The target is a DUF2190 family protein from Brevundimonas.

Target sequence: MSKNYEQHGDTLDCIAPAGGVVSGKPVKIGTQVVVPQVSAPEGAVFAAKTTGVWNVAAATGQAWGALVTVYWDDTAKVFTTTATSNTKCGHSGPLGKASGDAVSLVKLIPTVQ

Starting binder sequence: SNERDTYKLMGKQMIKKLDKLIAEAEKKSARLAKKLKKAKKEVQNLYNEVDYAESERDYDELWDKFVSVHLRVEKLIA

Computed backbone of the complex, before any changes:
């Protein structure tokens, strides 16, 4: 028996910003980067995860080491290891990322900016 | 995709990397290859454990275990 408790507030109900949200494509809501669990048009409520490991858009032209800090570039809509002007949001996976890869694993960790 | 699918993807990718490392090690060091095969078996077991994860706590514990194997493998091949 692997579960003795209910999952609590790891999922938030959010309001979709201008342009809407797409399931599985991270968005910044306030100061937090979340992963929508459904697609929704602007103004609709959607459920989003604040934690977890996700296979998500990543900056091309930069390689990542394993388990390094990653940031969300809200202009380019990708994760990056570049800290300046970006939102600290988690860690890279244990395989890092090759420079040419456009997606990579990211563990989201709620962090204070 | 959902969190379970992502953890299974991570496990498959780690196994693939370990298969490459094992093949390379078998050309040079039977002892290293044996240690890497044990690490591969541990990742295979973790991969199967993902099917039973139900809470974020379960996934966080799996994350720690996957990371622990990664770190041991890095030490072995350093």
């Amino acid at each position: 028996m692997s579960k003795n408790y209910e999952q609590h507030g790891d999922t938030l109900d959010c309001i979709a910003p201008a342009g809407g949200v797409v399931s599985g494509k991270p968005v910044k809501i306030g100061t937090q980067v979340v992963v929508p669990q459904v697609s929704a048009p602007e103004g609709a409520v959607f459920a989003a995860k604040t934690t977890g490991v996700w296979n998500v858009a990543a900056a091309t032209g930069q390689a990542w080491g394993a388990l390094v800090t990653v940031y969300w570039d809200d202009t380019a809509k990708v994760f990056t290891t570049t800290a300046t002007s970006n939102t600290k949001c988690g860690h890279s996976g244990p395989l890092g990322k090759a420079s040419g890869d456009a997606v990579s694993l990211v563990k989201l960790i709620p962090t204070v900016q | 995709s959902n969190e379970r699918d992502t953890y299974k993807l991570m496990g498959k990718q780690m196994i693939k990397k370990l298969d490459k490392l094992i093949a390379e090690a078998e050309k040079k060091s039977a002892r290293l290859a044996k240690k890497l095969k044990k690490a591969k078996k541990e990742v295979q077991n973790l991969y199967n454990e993902v099917d039973y994860a139900e809470s974020e706590r379960d996934y966080d514990e799996l994350w720690d275990k996957f990371v622990s194997v990664h770190l041991r493998v890095e030490k072995l091949i350093a």

All structures and binding changes described here are computed predictions, not measurements.

What happens if the binder's Thr6 goes to Tyr? In helix 1, this threonine rests against the target's Val53 and Trp54 and hydrogen bonds to the Val53 backbone. The edit is expected to reduce affinity greatly, so the start remains the working design. The mutant has no reliable placement on the target, probably because the ring needs more room than this site offers.

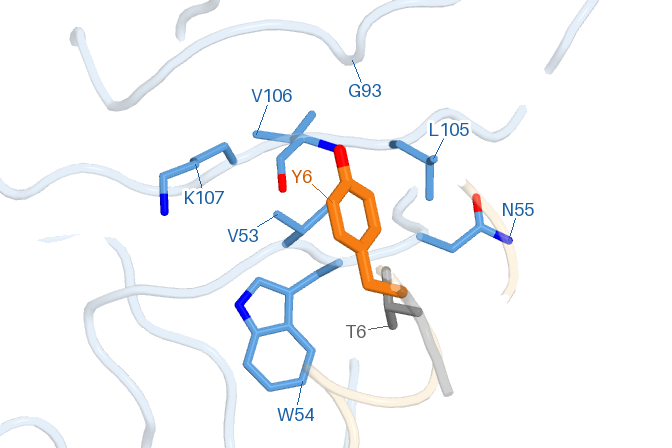
Thr6 to Tyr overlaid on the earlier pose, with the old side chain gray, the new one orange, and target residues including Val53 and Trp54 blue. These views use one predicted model apiece and draw its polar contacts as dashes; the text counts only contacts that most of the models share.

How about Asn2 to Met, near the start of helix 1, where asparagine only grazes the target's Trp54? Expected affinity rises sharply, and this mutant becomes the working design. Methionine lies against the target's Gly24, Gln37 and Trp54, and likely suits that aromatic surface better than a short polar amide does.

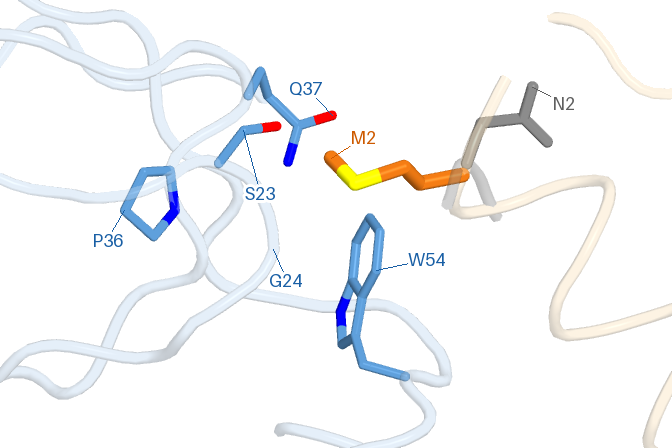
Asn2 to Met, beside the target's Gly24, Gln37 and Trp54.

Does Met2 to Leu matter, given methionine's reach across those target residues? Affinity is expected to stay about level, and Met2 is kept. Leucine touches only the target's Trp54, while binder Leu71 picks up target Leu67. Nonpolar contact with the tryptophan may be what counts most at position 2.

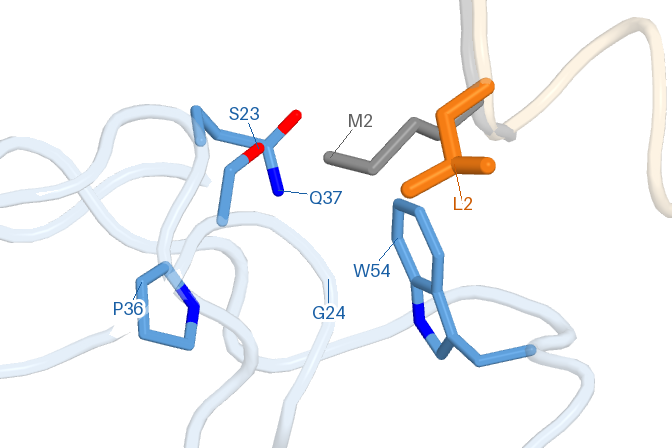
Met2 to Leu, with the target's Gly24, Gln37 and Trp54.

What follows from Glu3 to Met? This helix 1 glutamate touches the target's Trp54 and forms a salt bridge with its Lys49, but sits near its negatively charged Asp10. Little change in affinity is expected, so Glu3 stays. Methionine contacts the target's Lys49, Gly52 and Trp54. Removing the charge ends both an attraction and a repulsion, which may roughly cancel.

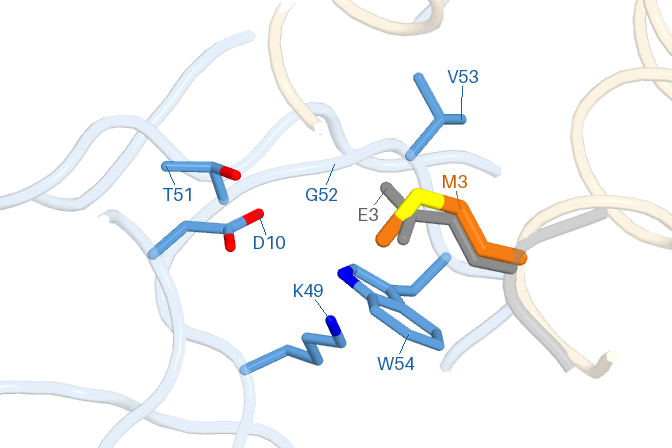
Glu3 to Met, near the target's Asp10, Lys49 and Trp54.

The binder's Met10, in helix 1, meets the target's Val53, Pro94 and Leu105. How does Met10 to Phe fare? It is expected to reduce affinity severely and is dropped. Phenylalanine touches the same residues, so its contacts do not explain the loss. A rigid ring may fit less comfortably than a flexible chain.

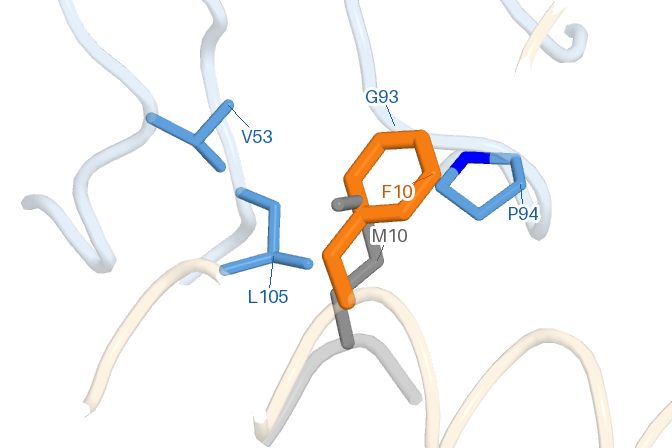
Met10 to Phe, among the target's Val53, Pro94 and Leu105.

What does Glu56 to Phe do in helix 3, where the glutamate hydrogen bonds to the target's Thr51 and lies against its Asp10? This edit is expected to enhance affinity and joins the working design. The ring rests on the target's Gly9 and Asp10, and binder Tyr7 gains a hydrogen bond to the backbone of target Val53. Relief of charge repulsion, together with new packing, plausibly outweighs the lost bond to Thr51.

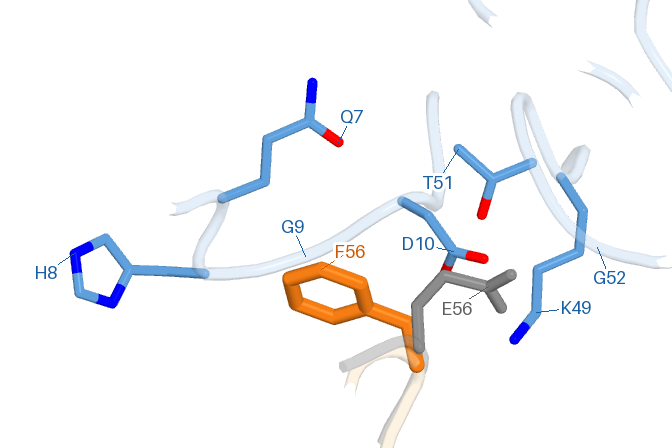
Glu56 to Phe, by the target's Gly9, Asp10 and Thr51.

Arg57, next along helix 3, makes no lasting contact with the target. What comes of Arg57 to Val? Expected affinity falls steeply, so arginine stays. Valine has no steady partner either, but binder Tyr7 loses its contacts with target Gly52 and the Val53 backbone, and binder Met10 leaves Val53. The cause may be indirect, since valine supports a helix less well than arginine.

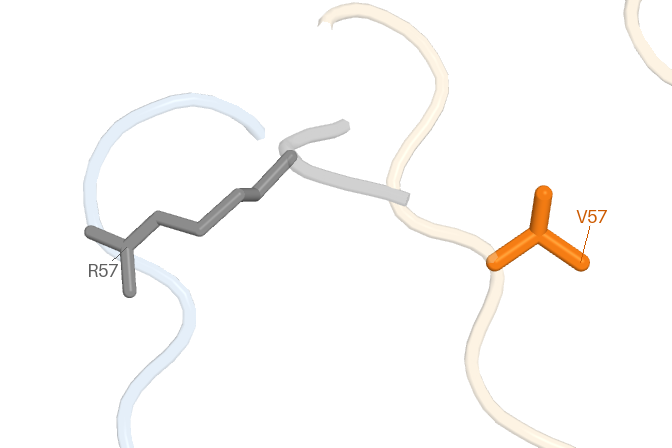
Arg57 to Val, with the old binder overlaid on the new pose and no target residue near enough to draw.

Where does Asp60 to Glu lead, when this helix 3 aspartate forms a salt bridge with the target's Lys107? The mutant is expected to have enhanced affinity and becomes the working design. The bridge persists, and binder Phe56 now also touches target Thr51. The longer side chain may let the charges pair with less strain.

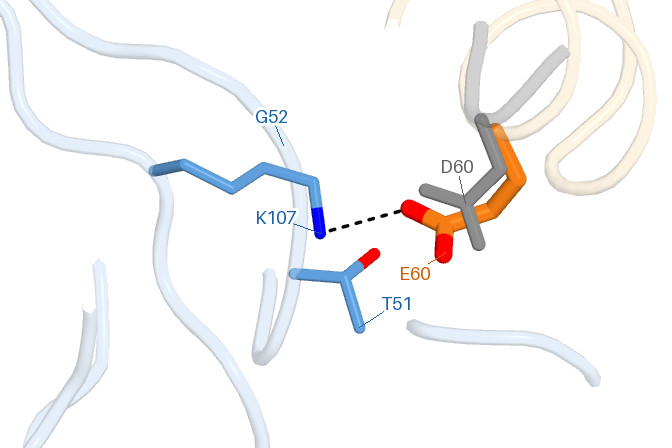
Asp60 to Glu, with the target's Thr51, Gly52 and Lys107.

What if Thr6 to Ala, Leu9 to Asp and Trp63 to Gln come together? In helix 1, Thr6 touches target Val53 and Trp54, and Leu9 touches target Asn55. In helix 3, Trp63 spans target Val53, Leu67, Pro94 and Lys107. The set is expected to reduce affinity greatly and is discarded. No dependable bound arrangement emerges. Lost nonpolar packing is a likely cause, though this mutant cannot single out an edit.

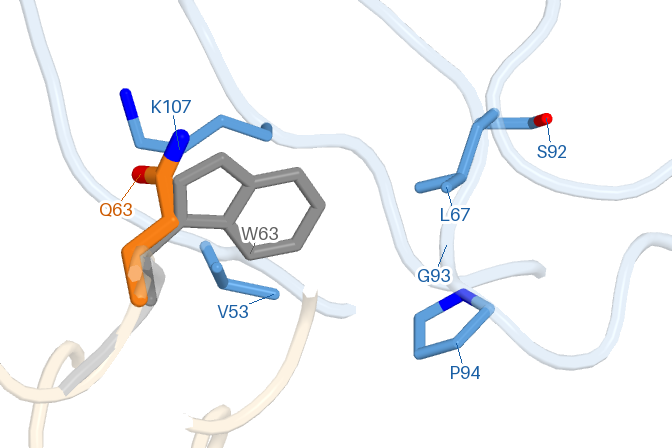
Trp63 to Gln overlaid on the earlier pose, near the target's Val53, Leu67, Pro94 and Lys107.

How does Thr6 to Leu play out at the threonine's site against the target's Val53 and Trp54? A large reduction in affinity is expected, and the working design stands. As with tyrosine, the binder cannot be placed with confidence, suggesting that extra bulk is unwelcome here even when it is nonpolar.

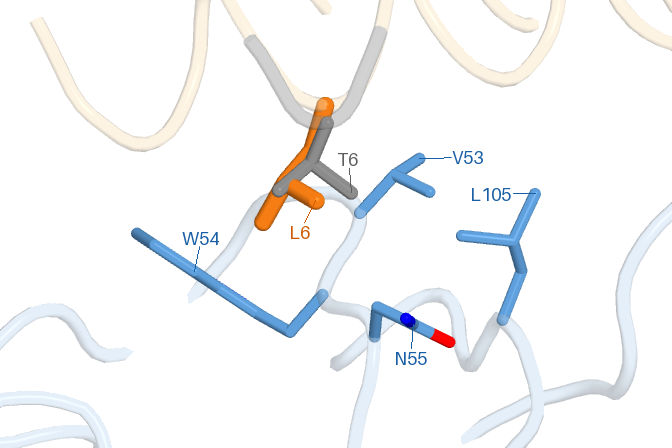
Thr6 to Leu, beside the target's Val53, Trp54 and Asn55.

What is the joint effect of Thr6 to Ala, Lys20 to Glu and Leu71 to Tyr? Thr6 sits on target Val53 and Trp54, Lys20 in helix 1 has no steady target partner, and Leu71 in helix 3 just brushes target Leu67. Together they are expected to enhance affinity, and all are carried forward. Ala6 keeps the threonine's neighbours, Glu20 stays off the interface, and Tyr71 settles against target Leu67. Alanine's small size and helix preference may help, as may the tyrosine's packing, but the credit cannot be divided.

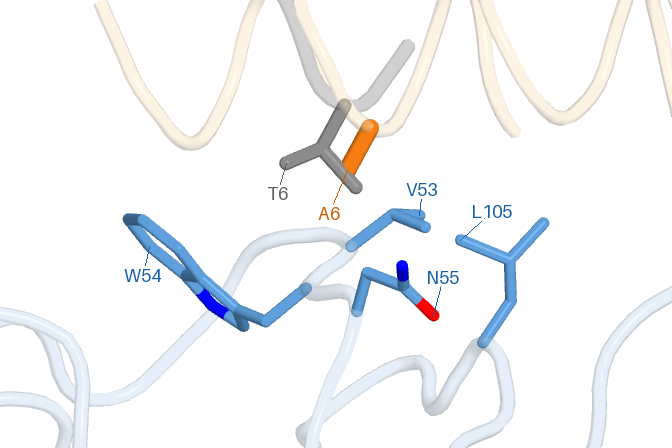
Thr6 to Ala, with the target's Val53, Trp54 and Leu105.

What about Met2 to Ser, Ala6 to Ile and Glu60 to Asp? Met2 covers target Gly24, Gln37 and Trp54, Ala6 meets target Val53 and Trp54, and Glu60 pairs with target Lys107. Expected affinity drops heavily, and none is kept. The binder shifts: Ser2 has no steady contact, Ile6 lies on target Val53 and Pro94, and Glu3 loses its bridge to target Lys49. Asp60 retains its bridge and touches target Thr51. Crowding at position 6 and a lost anchor at position 2 could both contribute.

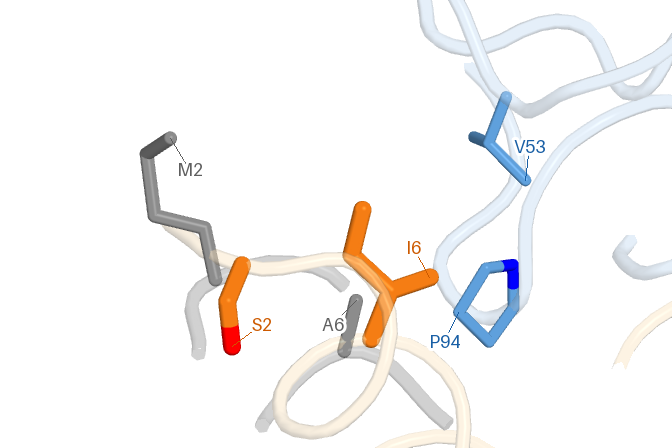
Ala6 to Ile and Met2 to Ser, with the old binder overlaid on the new pose, by the target's Val53 and Pro94.

Starting from those same contacts, how do Met2 to Asp, Ala6 to Leu and Glu60 to Asp compare with the working design? They are expected to reduce affinity greatly and are set aside. The mutant finds no convincing seat on the target. Leucine at position 6 has that effect alone in an earlier mutant and may suffice here, though a charge near the target's Trp54 could add to it.

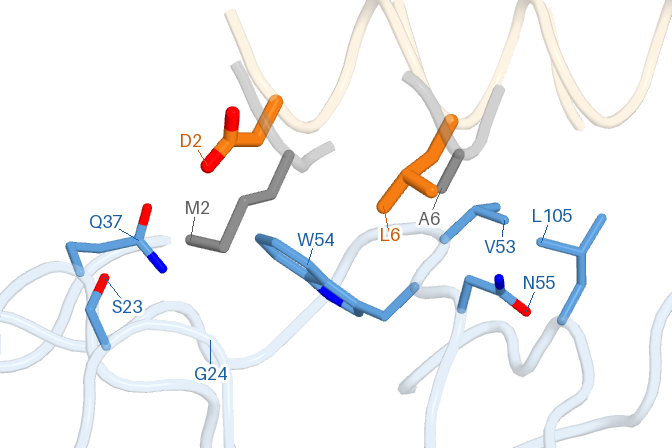
Ala6 to Leu and Met2 to Asp, near the target's Gln37, Val53 and Trp54.

The binder's Met10 now rests on the target's Pro94 and Leu105. What does Met10 to Gln bring? Reduced affinity is expected, so methionine remains. Glutamine reaches the same residues, but its polar amide is probably a poorer match for their hydrocarbon surfaces.

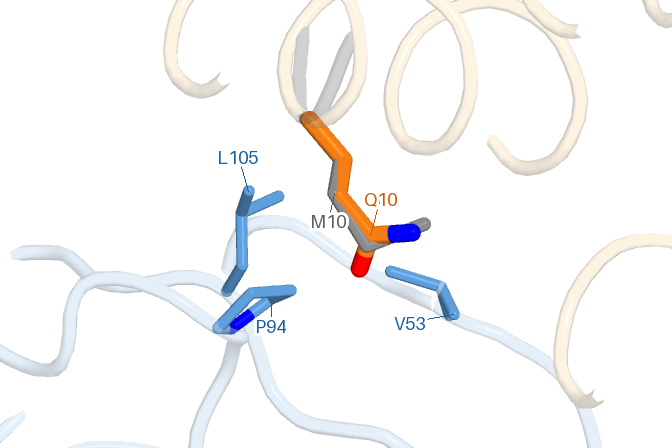
Met10 to Gln, with the target's Val53, Pro94 and Leu105.

How does the interface respond to Tyr7 to Leu, where the helix 1 tyrosine leans on the target's Val53? The edit is expected to reduce affinity sharply and is not adopted. Leucine still touches Val53, and the contacts offer no clear explanation.

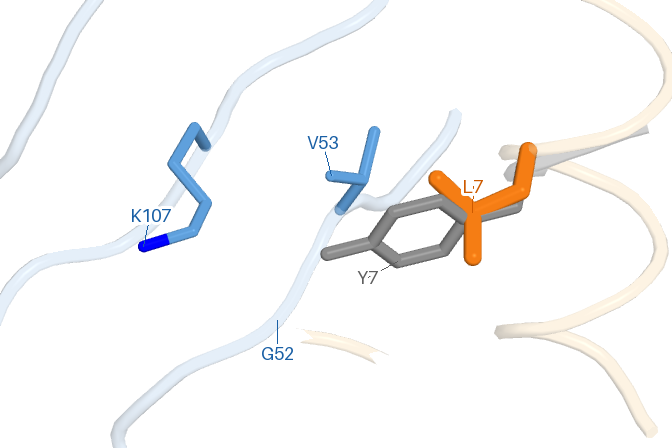
Tyr7 to Leu, beside the target's Gly52, Val53 and Lys107.

And Tyr7 to Ile, which puts a differently branched chain at that contact with the target's Val53? Here too a large loss of affinity is expected, and Tyr7 stays. Isoleucine keeps the contact, while binder Glu3 loses its bridge to target Lys49. Both replacements suggest that tyrosine's ring, reach or hydroxyl supplies something these aliphatic chains lack.

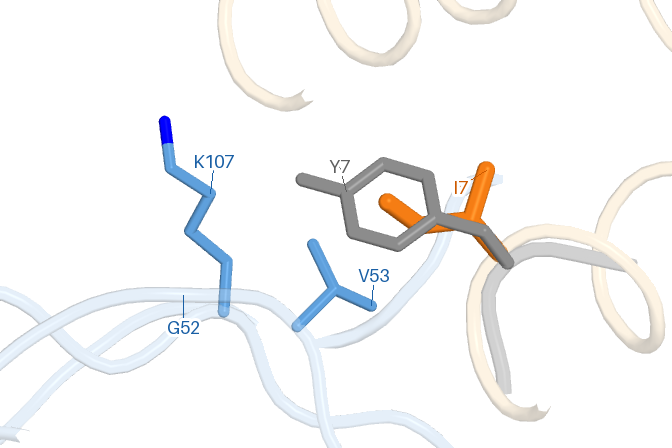
Tyr7 to Ile, beside the target's Gly52, Val53 and Lys107.

What results from Met2 to Asn, Glu60 to Asp and His70 to Ala? Met2 lies on target Gly24, Gln37 and Trp54, and Glu60 bridges to target Lys107. His70, in helix 3, touches target Leu67 and Pro94 and hydrogen bonds to the proline's backbone. The combination is expected to reduce affinity and is left behind. Asn2 reaches only the tryptophan, Asp60 keeps the bridge, and Ala70 scarcely meets the proline. Binder Gln13 and Met14 also leave target Leu95, so the cost may be spread over several sites.

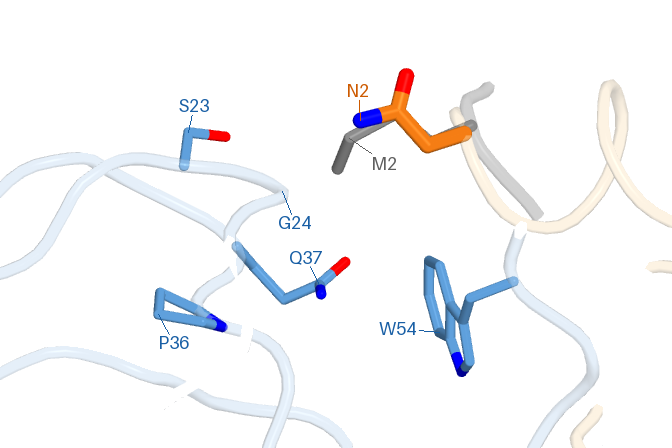
Met2 to Asn, near the target's Gly24, Gln37 and Trp54.

What does Trp63 to Gln do alone, with the tryptophan now lying across the target's Val53, Leu67 and Lys107? Expected affinity is greatly reduced, and Trp63 is retained. No trustworthy bound position is predicted, suggesting that the broad ring is an anchor that a smaller polar group cannot replace.

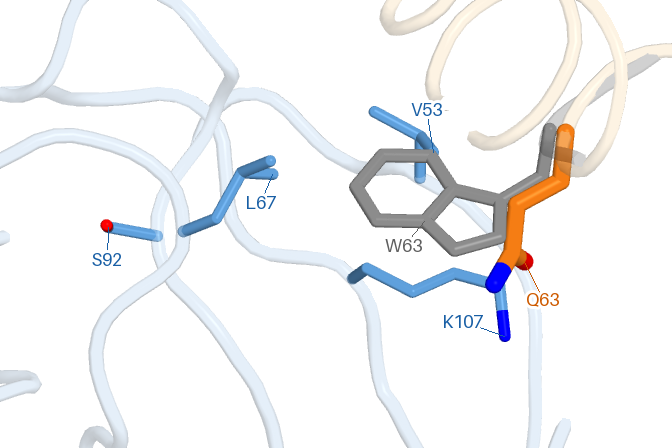
Trp63 to Gln overlaid on the earlier pose, with the target's Val53, Leu67 and Lys107.

Does Lys17 to Gln make a difference where this helix 1 lysine touches the target's Leu95? Affinity is expected to be essentially unchanged, and the working design keeps lysine. Glutamine makes the same contact, which probably depends on the side chain's carbons more than on its charge.

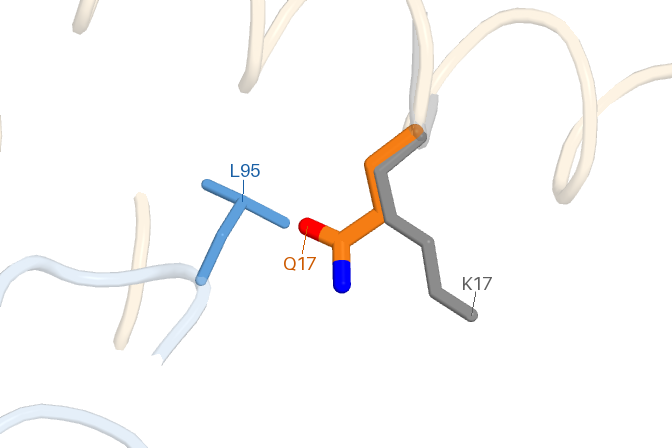
Lys17 to Gln, next to the target's Leu95.

The best design overall carries Asn2 to Met, Thr6 to Ala, Lys20 to Glu, Glu56 to Phe, Asp60 to Glu and Leu71 to Tyr. Its interface is predicted with confidence, and its expected affinity is far above that of the start.

Final binder sequence: SMERDAYKLMGKQMIKKLDELIAEAEKKSARLAKKLKKAKKEVQNLYNEVDYAESFRDYEELWDKFVSVHYRVEKLIA

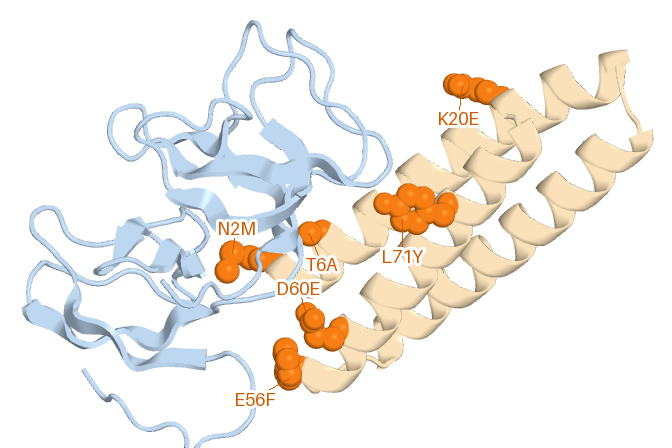
The whole final complex, with the target pale blue, the binder pale orange, and side chains that differ from the start as orange spheres.

The predictions favor a binder whose helices 1 and 3 fit closely over the target's Val53, Trp54, Leu67, Pro94 and Leu105. In helix 1, that means nonpolar Met or Leu at position 2, small Ala or Thr at 6, Tyr at 7 and flexible, nonpolar Met at 10. Positions 3 and 17 each tolerate the uncharged replacement tried.

In helix 3, they favor Trp at 63, Glu at 60 to pair with target Lys107, and Phe at 56 beside target Asp10. Binder His70 and Tyr71 extend the packing over target Leu67, although the evidence for them comes only from combined edits.

The predictions argue against bulk at binder position 6, Phe or Gln at 10, branched aliphatic chains at 7, short polar groups at 2, Gln at 63 and a negative charge at 56. They also favor Arg over Val at 57, a reminder that a residue can matter without steadily touching the target.